Antibody substitutions against a bacterial four-helix bundle

The target is a bacterial four-helix bundle protein, possibly one domain of a larger chain: MEKNVKKELDTIKQMVLRWQKSYLGWARDDGGNDYLIEEFSEEISMYVSPLVRRLCENDFLTSFEHHEFMDSCYNQLNELHDLIKIKEAETKTKPKGIWA

The starting binder is an antibody Fv: VH: QVQLVESGGGVVRPGRSLRLSCAASGFTFSKHRMNWVRQAPGKGLEWVAYIRAVGNPKYYRDSVKGRFTISRDDSKNTLYLQMNSLRTEDTAVYYCAREVRVGPDGGPPQHAMDVWGLGTTVTVSS VL: DIVMTQSPLSLSVTPGEPASISCRSSQSHVHDDGKTYPDWYLQKPGHSPQLLIYLDSDRASGVPDRFSGSGSGTEYTLKISRVEAEDVGVYYCMQRWMPYITFGQGTKLEIK

Structure prediction before any mutation:
Amino acid sequence: MEKNVKKELDTIKQMVLRWQKSYLGWARDDGGNDYLIEEFSEEISMYVSPLVRRLCENDFLTSFEHHEFMDSCYNQLNELHDLIKIKEAETKTKPKGIWA
Amino acid sequence: QVQLVESGGGVVRPGRSLRLSCAASGFTFSKHRMNWVRQAPGKGLEWVAYIRAVGNPKYYRDSVKGRFTISRDDSKNTLYLQMNSLRTEDTAVYYCAREVRVGPDGGPPQHAMDVWGLGTTVTVSS
Amino acid sequence: DIVMTQSPLSLSVTPGEPASISCRSSQSHVHDDGKTYPDWYLQKPGHSPQLLIYLDSDRASGVPDRFSGSGSGTEYTLKISRVEAEDVGVYYCMQRWMPYITFGQGTKLEIK
Repeated sequence: MEKNVKKELDTIKQMVLRWQKSYLGWARDDGGNDYLIEEFSEEISMYVSPLVRRLCENDFLTSFEHHEFMDSCYNQLNELHDLIKIKEAETKTKPKGIWA
Repeated sequence: QVQLVESGGGVVRPGRSLRLSCAASGFTFSKHRMNWVRQAPGKGLEWVAYIRAVGNPKYYRDSVKGRFTISRDDSKNTLYLQMNSLRTEDTAVYYCAREVRVGPDGGPPQHAMDVWGLGTTVTVSS
Repeated sequence: DIVMTQSPLSLSVTPGEPASISCRSSQSHVHDDGKTYPDWYLQKPGHSPQLLIYLDSDRASGVPDRFSGSGSGTEYTLKISRVEAEDVGVYYCMQRWMPYITFGQGTKLEIK
């Protein structure tokens, strides 16, 4: 893998990590967060996958490198799911009308 | 040229149904989230529903949930709103609106409603 | 959950003078990377809404540079440096609190 291609992939990886932080920040403490996983999956498939596929089609990546990079991006969905579960467990909202 | 044209509005009694359509042209319809936004006479804008491009998950304002169904047919470049159990408070002009992803590629994922239709009028009265 | 409150609700401006419209959200998403930013829409008399400003401060295509957006925290402002007759209409701020979308109540701008 050429140095410039590796730098571009690292830039995409950091972008995906920044997106994940934004989605986690939008997560509600009381649940109802499944839509965030759907949002994140859509952003990866619509805006990342075509960029990386183009690199592979132009022989800047092997098929193995292409697959491995895309798997690492989609694994961030599993990580976001786990982080949301932790957030929900730490900060449950008290029921209305019971607060003293 | 990007264009959205709504149709299917009319005058109906409470409890009845209507189906709105929004015909899209000039862009790759299947790649965009789509919205319905309504405006009651003399009132402000109120979001009703949106549908995503991938997998077609659907989201609704609470007051229409269970009564309205947003859908899309990407082969016909058409967005729909099926409105059942209509109430007088559903009286409004209904707009369809396209979303586009905005901001630089490295920025937070964000969407804006960049193209709006002309609207179709729904009146619910006895 | 999210309420977007605009002020003023109505405003009358002499042509060539500046105008300023405020929008306050009842909550913001605060985290290390930033927050969701509002959009601004204009509905001219007899027309459908049009996008003016997205991501707090970015102008949509074809929007004159006399329109500017700014803000921080839960307070956001749309400014028109010199109001022209074509600027009449109702201005709406809008913010996403996923999956929900909320508009402000609108600010009507008229020419004096």

Heavy- and light-chain residues carry the prefixes H: and L:, target residues have none, and numbering is sequential along each chain. The mostly helical site includes aromatics (Trp19, Tyr23, Trp26, Tyr35, Tyr47), Met46 and an acidic patch (Glu38, Glu39, Glu42, Glu43). All structures and outcomes here are computed, and none has been measured.

Problem 1. H:Arg101 forms a salt bridge with Glu43 and rests against Tyr47, while H:Pro108 grazes Ser22. What does H:Arg101Ile + H:Pro108Glu do?

Solution. Computed binding goes down, so the starting design stays. No reliable pose emerges, but removing a positive charge and adding a negative one plausibly suits this acidic site poorly.

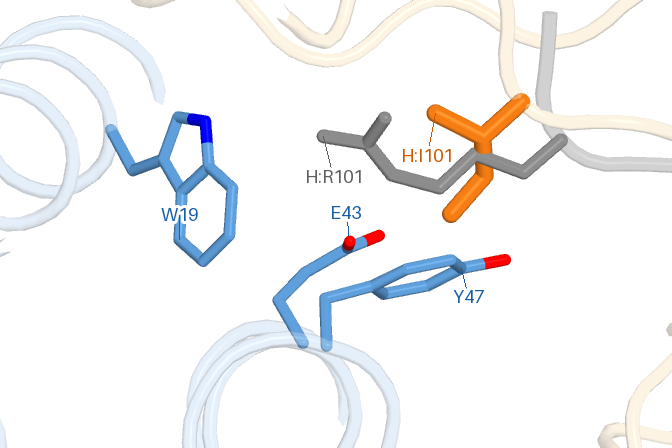
H:Arg101Ile near Trp19, Glu43 and Tyr47, with the old side chain gray, the new one orange and target residues blue. These views use one predicted model apiece and draw its polar contacts as dashes; the text goes by what most predictions agree on, which may be fewer bonds.

Problem 2. H:Val54 touches Glu42 and Met46, its backbone hydrogen-bonding to Glu42, and L:His31 touches Gly25. How does H:Val54Leu + L:His31Gln fare?

Solution. Computed binding holds steady, and the pair is dropped. Glutamine keeps the Gly25 contact, while leucine only brushes Glu42, a loss with no evident cost.

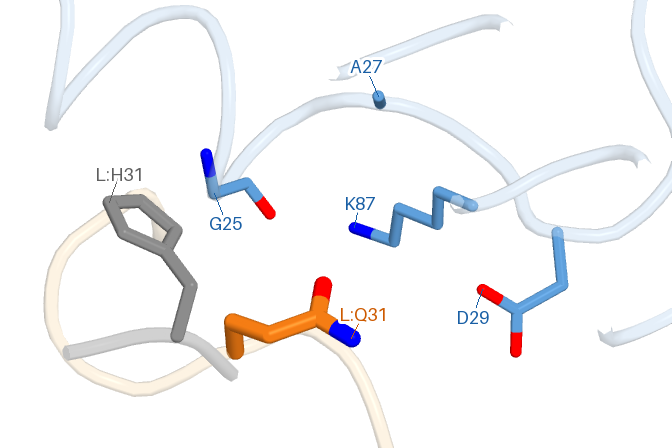
L:His31Gln near Gly25, Ala27 and Asp29, with the old binder overlaid on the new pose.

Problem 3. H:Arg101 pairs with Glu43, and the H:Gly106 backbone hydrogen-bonds to Arg18. What follows from H:Arg101Lys + H:Gly106Ile?

Solution. Computed binding falls, and neither is kept. The pose is uncertain. Lysine preserves the charge, so arginine's shape, glycine's flexibility or both may matter.

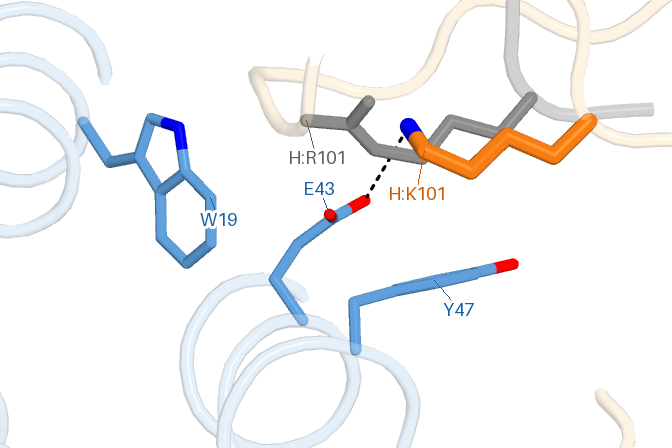
H:Arg101Lys beside Trp19, Glu43 and Tyr47.

Problem 4. L:His31 touches Gly25, while L:Met98 lies against Tyr35 and Glu39 with a backbone hydrogen bond to Tyr35. What about L:His31Tyr + L:Met98Gly?

Solution. Computed binding goes up, making this the best design so far. Tyrosine meets Trp26, and glycine only skims Tyr35. Either aromatic contact or a less crowded loop could be responsible.

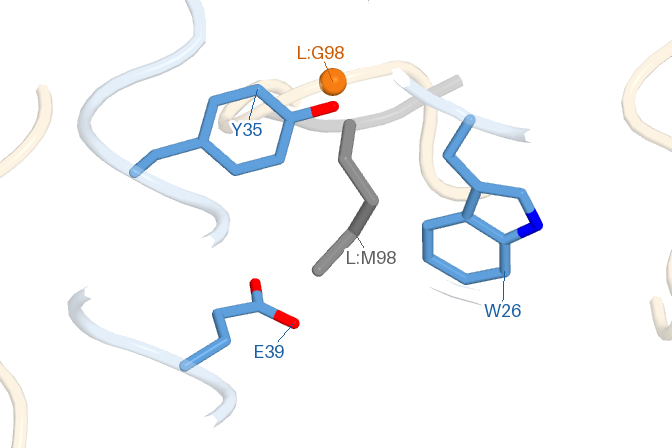
L:Met98Gly with Trp26, Tyr35 and Glu39.

Problem 5. H:Arg101 still contacts Glu43 and Tyr47. What does H:Arg101Leu do alone?

Solution. It sends computed binding down, so arginine stays. Leucine yields no dependable pose. Taken with the isoleucine and lysine variants, this suggests that Glu43 favors arginine's long reach and broad charged tip.

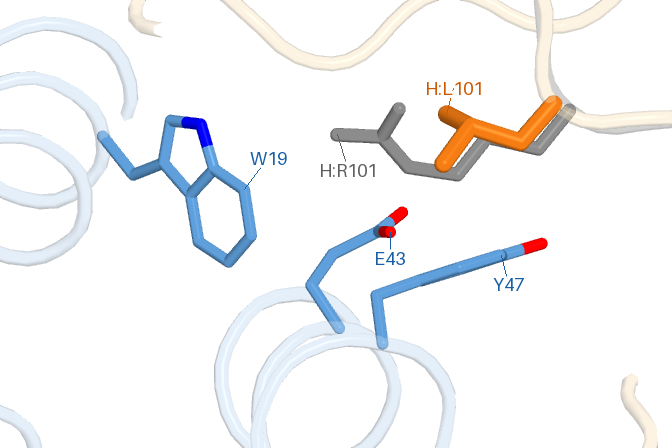
H:Arg101Leu beside Trp19, Glu43 and Tyr47.

Problem 6. H:Asp105 has no lasting contact with the target. Does reversing its charge with H:Asp105Arg matter?

Solution. Computed binding is about level, and aspartate remains. Arginine reaches Met15 and Tyr47 and makes a backbone hydrogen bond to Trp19, while H:Pro109 picks up Trp26. The contacts do not explain the lack of gain.

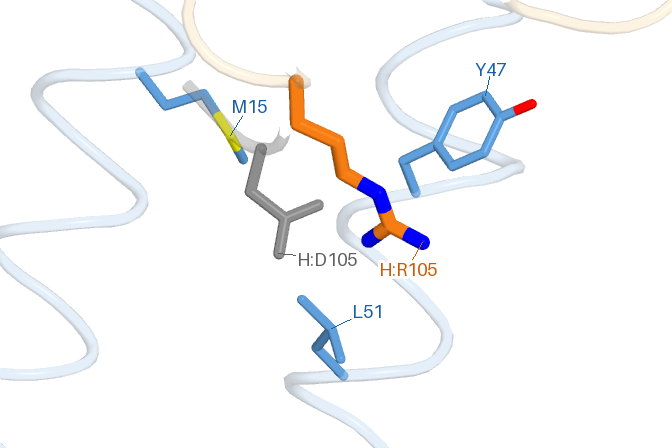
H:Asp105Arg with Met15, Tyr47 and Leu51.

Problem 7. L:Tyr31 leans on Trp26. What happens with L:Tyr31Ala?

Solution. Little changes in computed binding, and tyrosine is retained. Alanine makes no stable contact, while H:Pro108 gains one with Trp26. The ring seems dispensable, which points toward L:Met98Gly as the useful substitution in round 4.

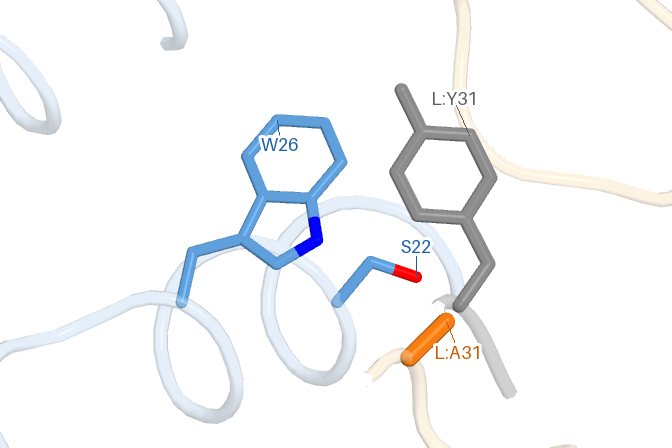
L:Tyr31Ala near Ser22 and Trp26.

Problem 8. H:Lys31 touches Met46, and L:Tyr31 touches Trp26. How does H:Lys31Asp + L:Tyr31His compare?

Solution. Computed binding rises, and both carry forward. Aspartate grazes Met46, and the restored histidine has no steady partner. Elsewhere H:Arg101 settles against Glu43 and H:Pro108 against Ser22, while L:Trp97 leaves Arg28. The benefit may come from these indirect shifts.

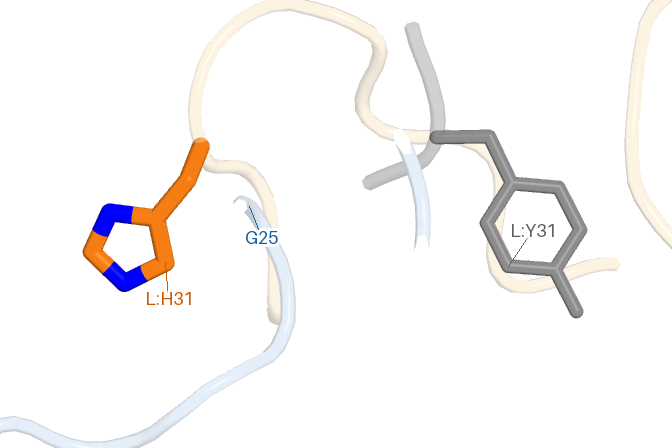
L:Tyr31His near Gly25, with the old binder overlaid on the new pose.

Problem 9. H:Pro108 nestles among Trp19, Ser22, Tyr23 and Trp26, and L:Pro99 rests on Tyr35. What does H:Pro108Ala + L:Pro99Leu do?

Solution. Computed binding goes down sharply, so both prolines stay. Alanine touches Tyr23 and Trp26, its backbone hydrogen-bonding to Ser22, and leucine still meets Tyr35. With so much contact preserved, altered shape in either loop is a possible cause.

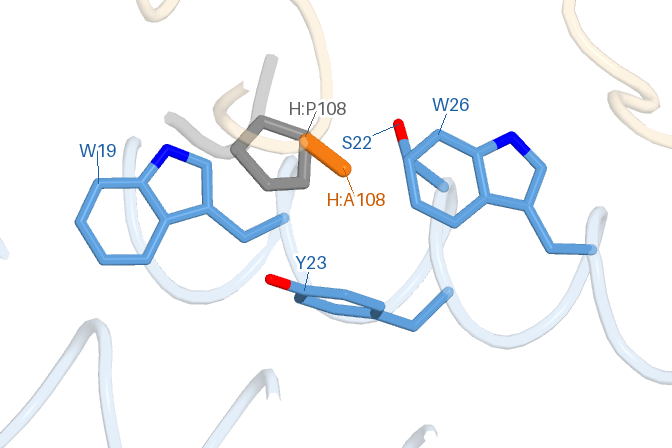
H:Pro108Ala among Trp19, Ser22, Tyr23 and Trp26.

Problem 10. H:Pro108 occupies that same aromatic cluster, while L:Asp33 has no steady contact. What about H:Pro108Ser + L:Asp33Trp?

Solution. Computed binding hardly moves, and neither is adopted. Serine hydrogen-bonds to Ser22 and tryptophan meets Lys21, while L:His31 gains Ser22 and L:Thr36 gains Trp26. Unless these contacts compensate, H:Pro108 looks replaceable, casting suspicion on L:Pro99Leu in round 9.

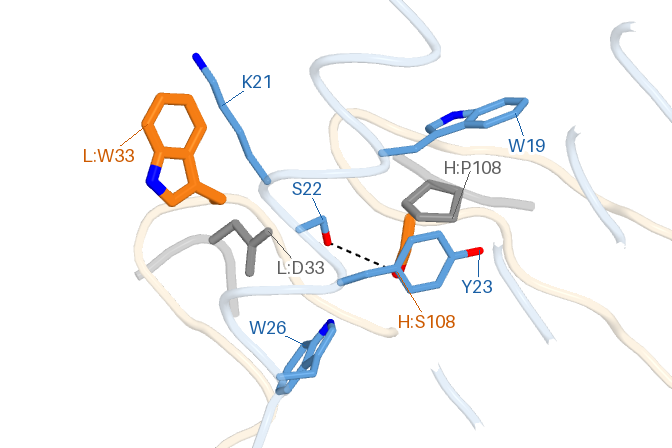
H:Pro108Ser + L:Asp33Trp with Trp19, Lys21, Ser22, Tyr23 and Trp26.

Problem 11. H:Tyr59 touches Tyr35 and hydrogen-bonds to Glu38, and the H:Gly107 backbone bonds to Trp19. What comes of H:Tyr59Phe + H:Gly107Glu?

Solution. A large drop in computed binding rules the pair out. The Tyr35 and Trp19 contacts survive, and H:Gly106 gains a backbone bond to Arg18. However, phenylalanine lacks the hydroxyl for Glu38, and H:Arg52 loses a salt bridge to Glu42. The missing hydroxyl or the added acid in place of a flexible glycine could be to blame.

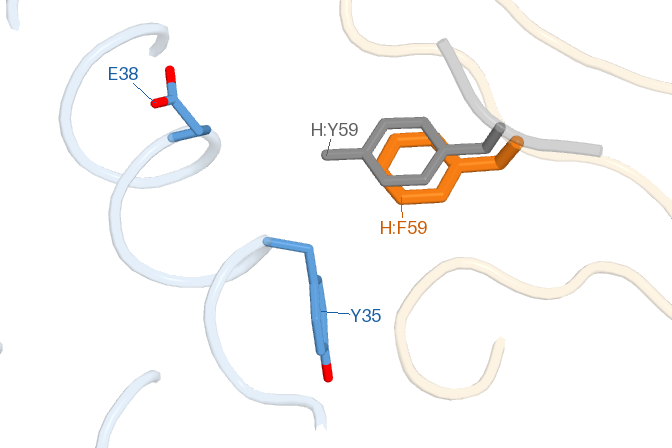
H:Tyr59Phe beside Tyr35 and Glu38.

Problem 12. H:Gly103 makes no consistent target contact. What does H:Gly103Phe do?

Solution. This round takes computed binding up, and phenylalanine joins the best design so far. Its ring lies against Tyr47, and H:Arg52 gains a salt bridge to Glu38. Covering Tyr47 with a second aromatic ring probably supplies useful hydrophobic contact.

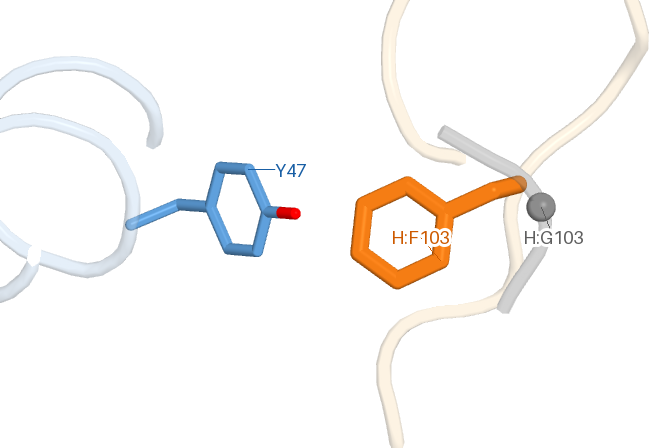
H:Gly103Phe beside Tyr47.

Problem 13. H:Pro109 touches Trp19 and Glu43, and H:His111 hydrogen-bonds to Glu43. How does H:Pro109Val + H:His111Asn fare?

Solution. Computed binding falls steeply, and both are discarded. There is no trustworthy pose to inspect. Valine may loosen the loop, or the shorter asparagine may fail to reach Glu43.

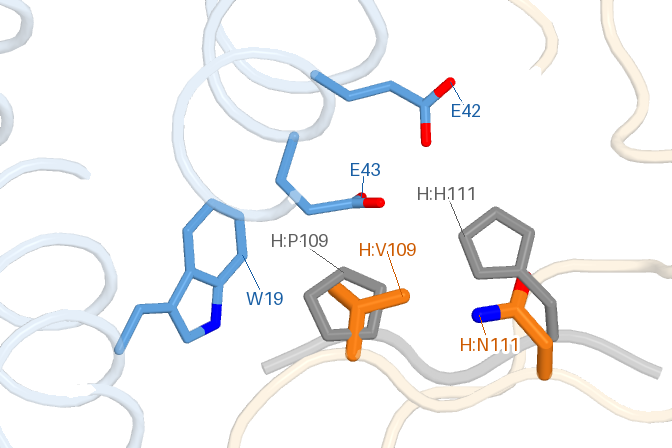
H:Pro109Val + H:His111Asn with Trp19, Glu42 and Glu43.

Problem 14. H:Pro57 sits against Glu38. What is the effect of H:Pro57Leu?

Solution. Computed binding is much the same, so leucine is not kept. It touches Glu38 too, but H:Arg52 loses its bonds to Glu38 and the Tyr35 backbone, and H:Val54 its backbone bond to Glu42. Those bonds may bring little net benefit.

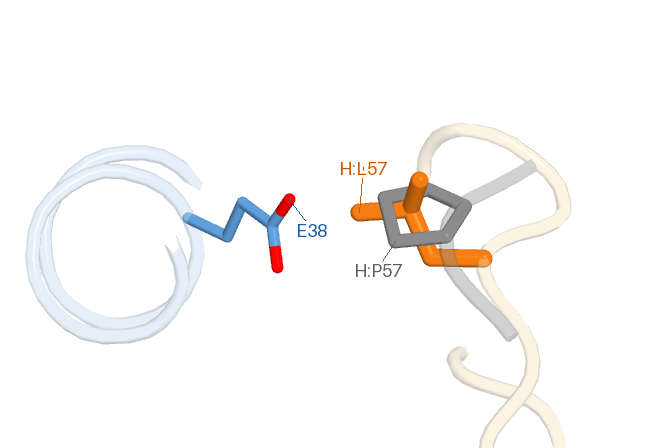
H:Pro57Leu beside Glu38.

Problem 15. H:Arg52 forms salt bridges with Glu38, Glu39 and Glu42 and hydrogen-bonds to the Tyr35 backbone, while H:Pro57 touches Glu38. What does H:Arg52Leu + H:Pro57Ser do?

Solution. Computed binding goes up, and both are kept. Leucine fits against the same glutamates, and serine adds a hydrogen bond to Glu38. H:Arg33 settles against Glu39, H:Tyr50 hydrogen-bonds to it, and H:Arg101 bridges to Glu42, while L:His31 loses contact with Trp26. Burying a charge means stripping away its water, so leucine may serve when neighbors satisfy the acids, though neither substitution is tested alone.

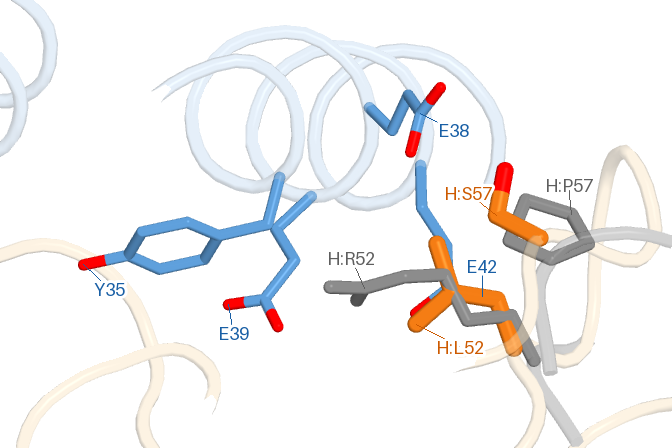
H:Arg52Leu + H:Pro57Ser with Tyr35, Glu38, Glu39 and Glu42.

Problem 16. H:Pro108 contacts Trp19, Ser22, Tyr23 and Trp26, while L:Asp33 now touches Lys21 and bonds to Ser22 through its backbone. What about H:Pro108Gly + L:Asp33Gly?

Solution. The pair leaves computed binding level and is set aside. H:Gly108 makes a backbone bond to Ser22, and L:Gly33 brushes Gly25. H:Arg101 exchanges Glu42 for Tyr47, and Trp19 loses its bond to H:Gly107 but meets H:Phe103. These shifts may cancel out.

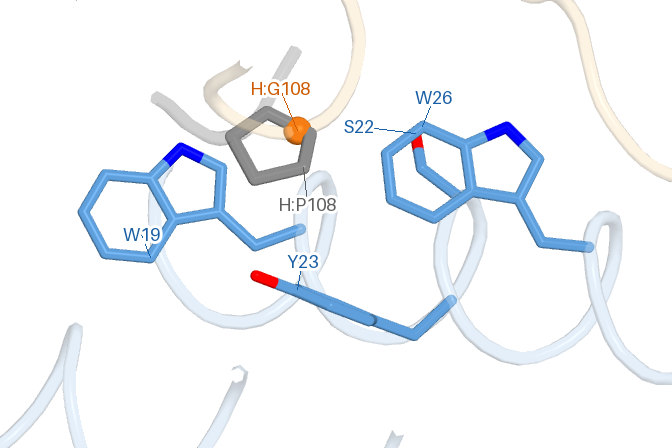
H:Pro108Gly among Trp19, Ser22, Tyr23 and Trp26.

Problem 17. H:Asp31 rests on Met46, and L:Gly34 skims Ser22 and Trp26. How does H:Asp31Ser + L:Gly34Arg compare?

Solution. Computed binding is essentially unchanged, and neither carries forward. Serine grazes Met46. Arginine lies along Gly25 and Trp26, hydrogen-bonding to the latter's backbone, but L:Asp33 releases Lys21 and Ser22, perhaps an even trade.

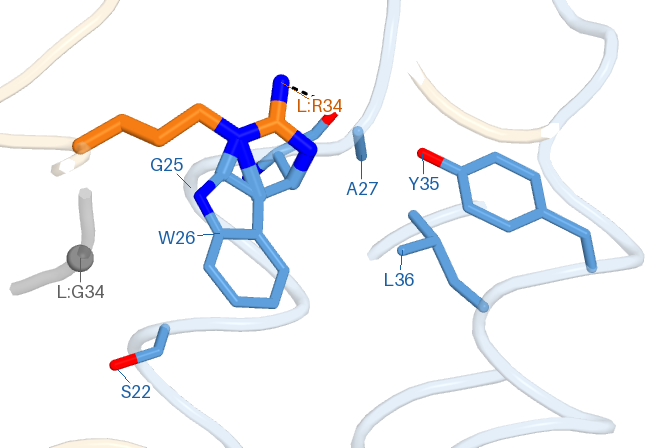
L:Gly34Arg near Ser22, Gly25, Trp26 and Tyr35.

The best design overall comes from round 15 and carries H:Lys31Asp + H:Arg52Leu + H:Pro57Ser + H:Gly103Phe + L:Met98Gly. Its interface is confidently modelled, with computed binding far above that of the start: VH: QVQLVESGGGVVRPGRSLRLSCAASGFTFSDHRMNWVRQAPGKGLEWVAYILAVGNSKYYRDSVKGRFTISRDDSKNTLYLQMNSLRTEDTAVYYCAREVRVFPDGGPPQHAMDVWGLGTTVTVSS VL: DIVMTQSPLSLSVTPGEPASISCRSSQSHVHDDGKTYPDWYLQKPGHSPQLLIYLDSDRASGVPDRFSGSGSGTEYTLKISRVEAEDVGVYYCMQRWGPYITFGQGTKLEIK

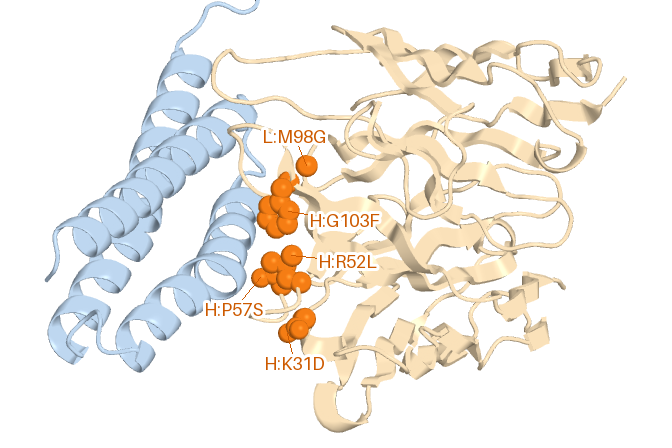
The final complex, with the target pale blue, the binder pale orange and side chains that differ from the start as orange spheres.

At the acidic patch, the predictions favor arginine at H:101, reaching Glu42 and Glu43. Around it lie H:Arg33 and the hydrogen-bond donors H:Tyr50, H:Tyr59 and H:His111, none varied alone. Positive charge is not needed everywhere, since leucine at H:52 with serine at H:57 outranks arginine with proline.

At the target's aromatics, they favor a ring at H:103 against Tyr47 and probably glycine at L:98 with proline at L:99 beside Tyr35. H:106 through H:109 cover Arg18, Trp19 and their neighbors with backbone bonds and compact residues. H:108 can accept serine or glycine in some pairings, and L:31 is tolerant.

The predictions argue against replacing H:Arg101 and, on the weaker evidence of paired substitutions, against enlarging H:Gly106 or H:Gly107 or disturbing H:Tyr59, H:Pro109, H:His111 or L:Pro99.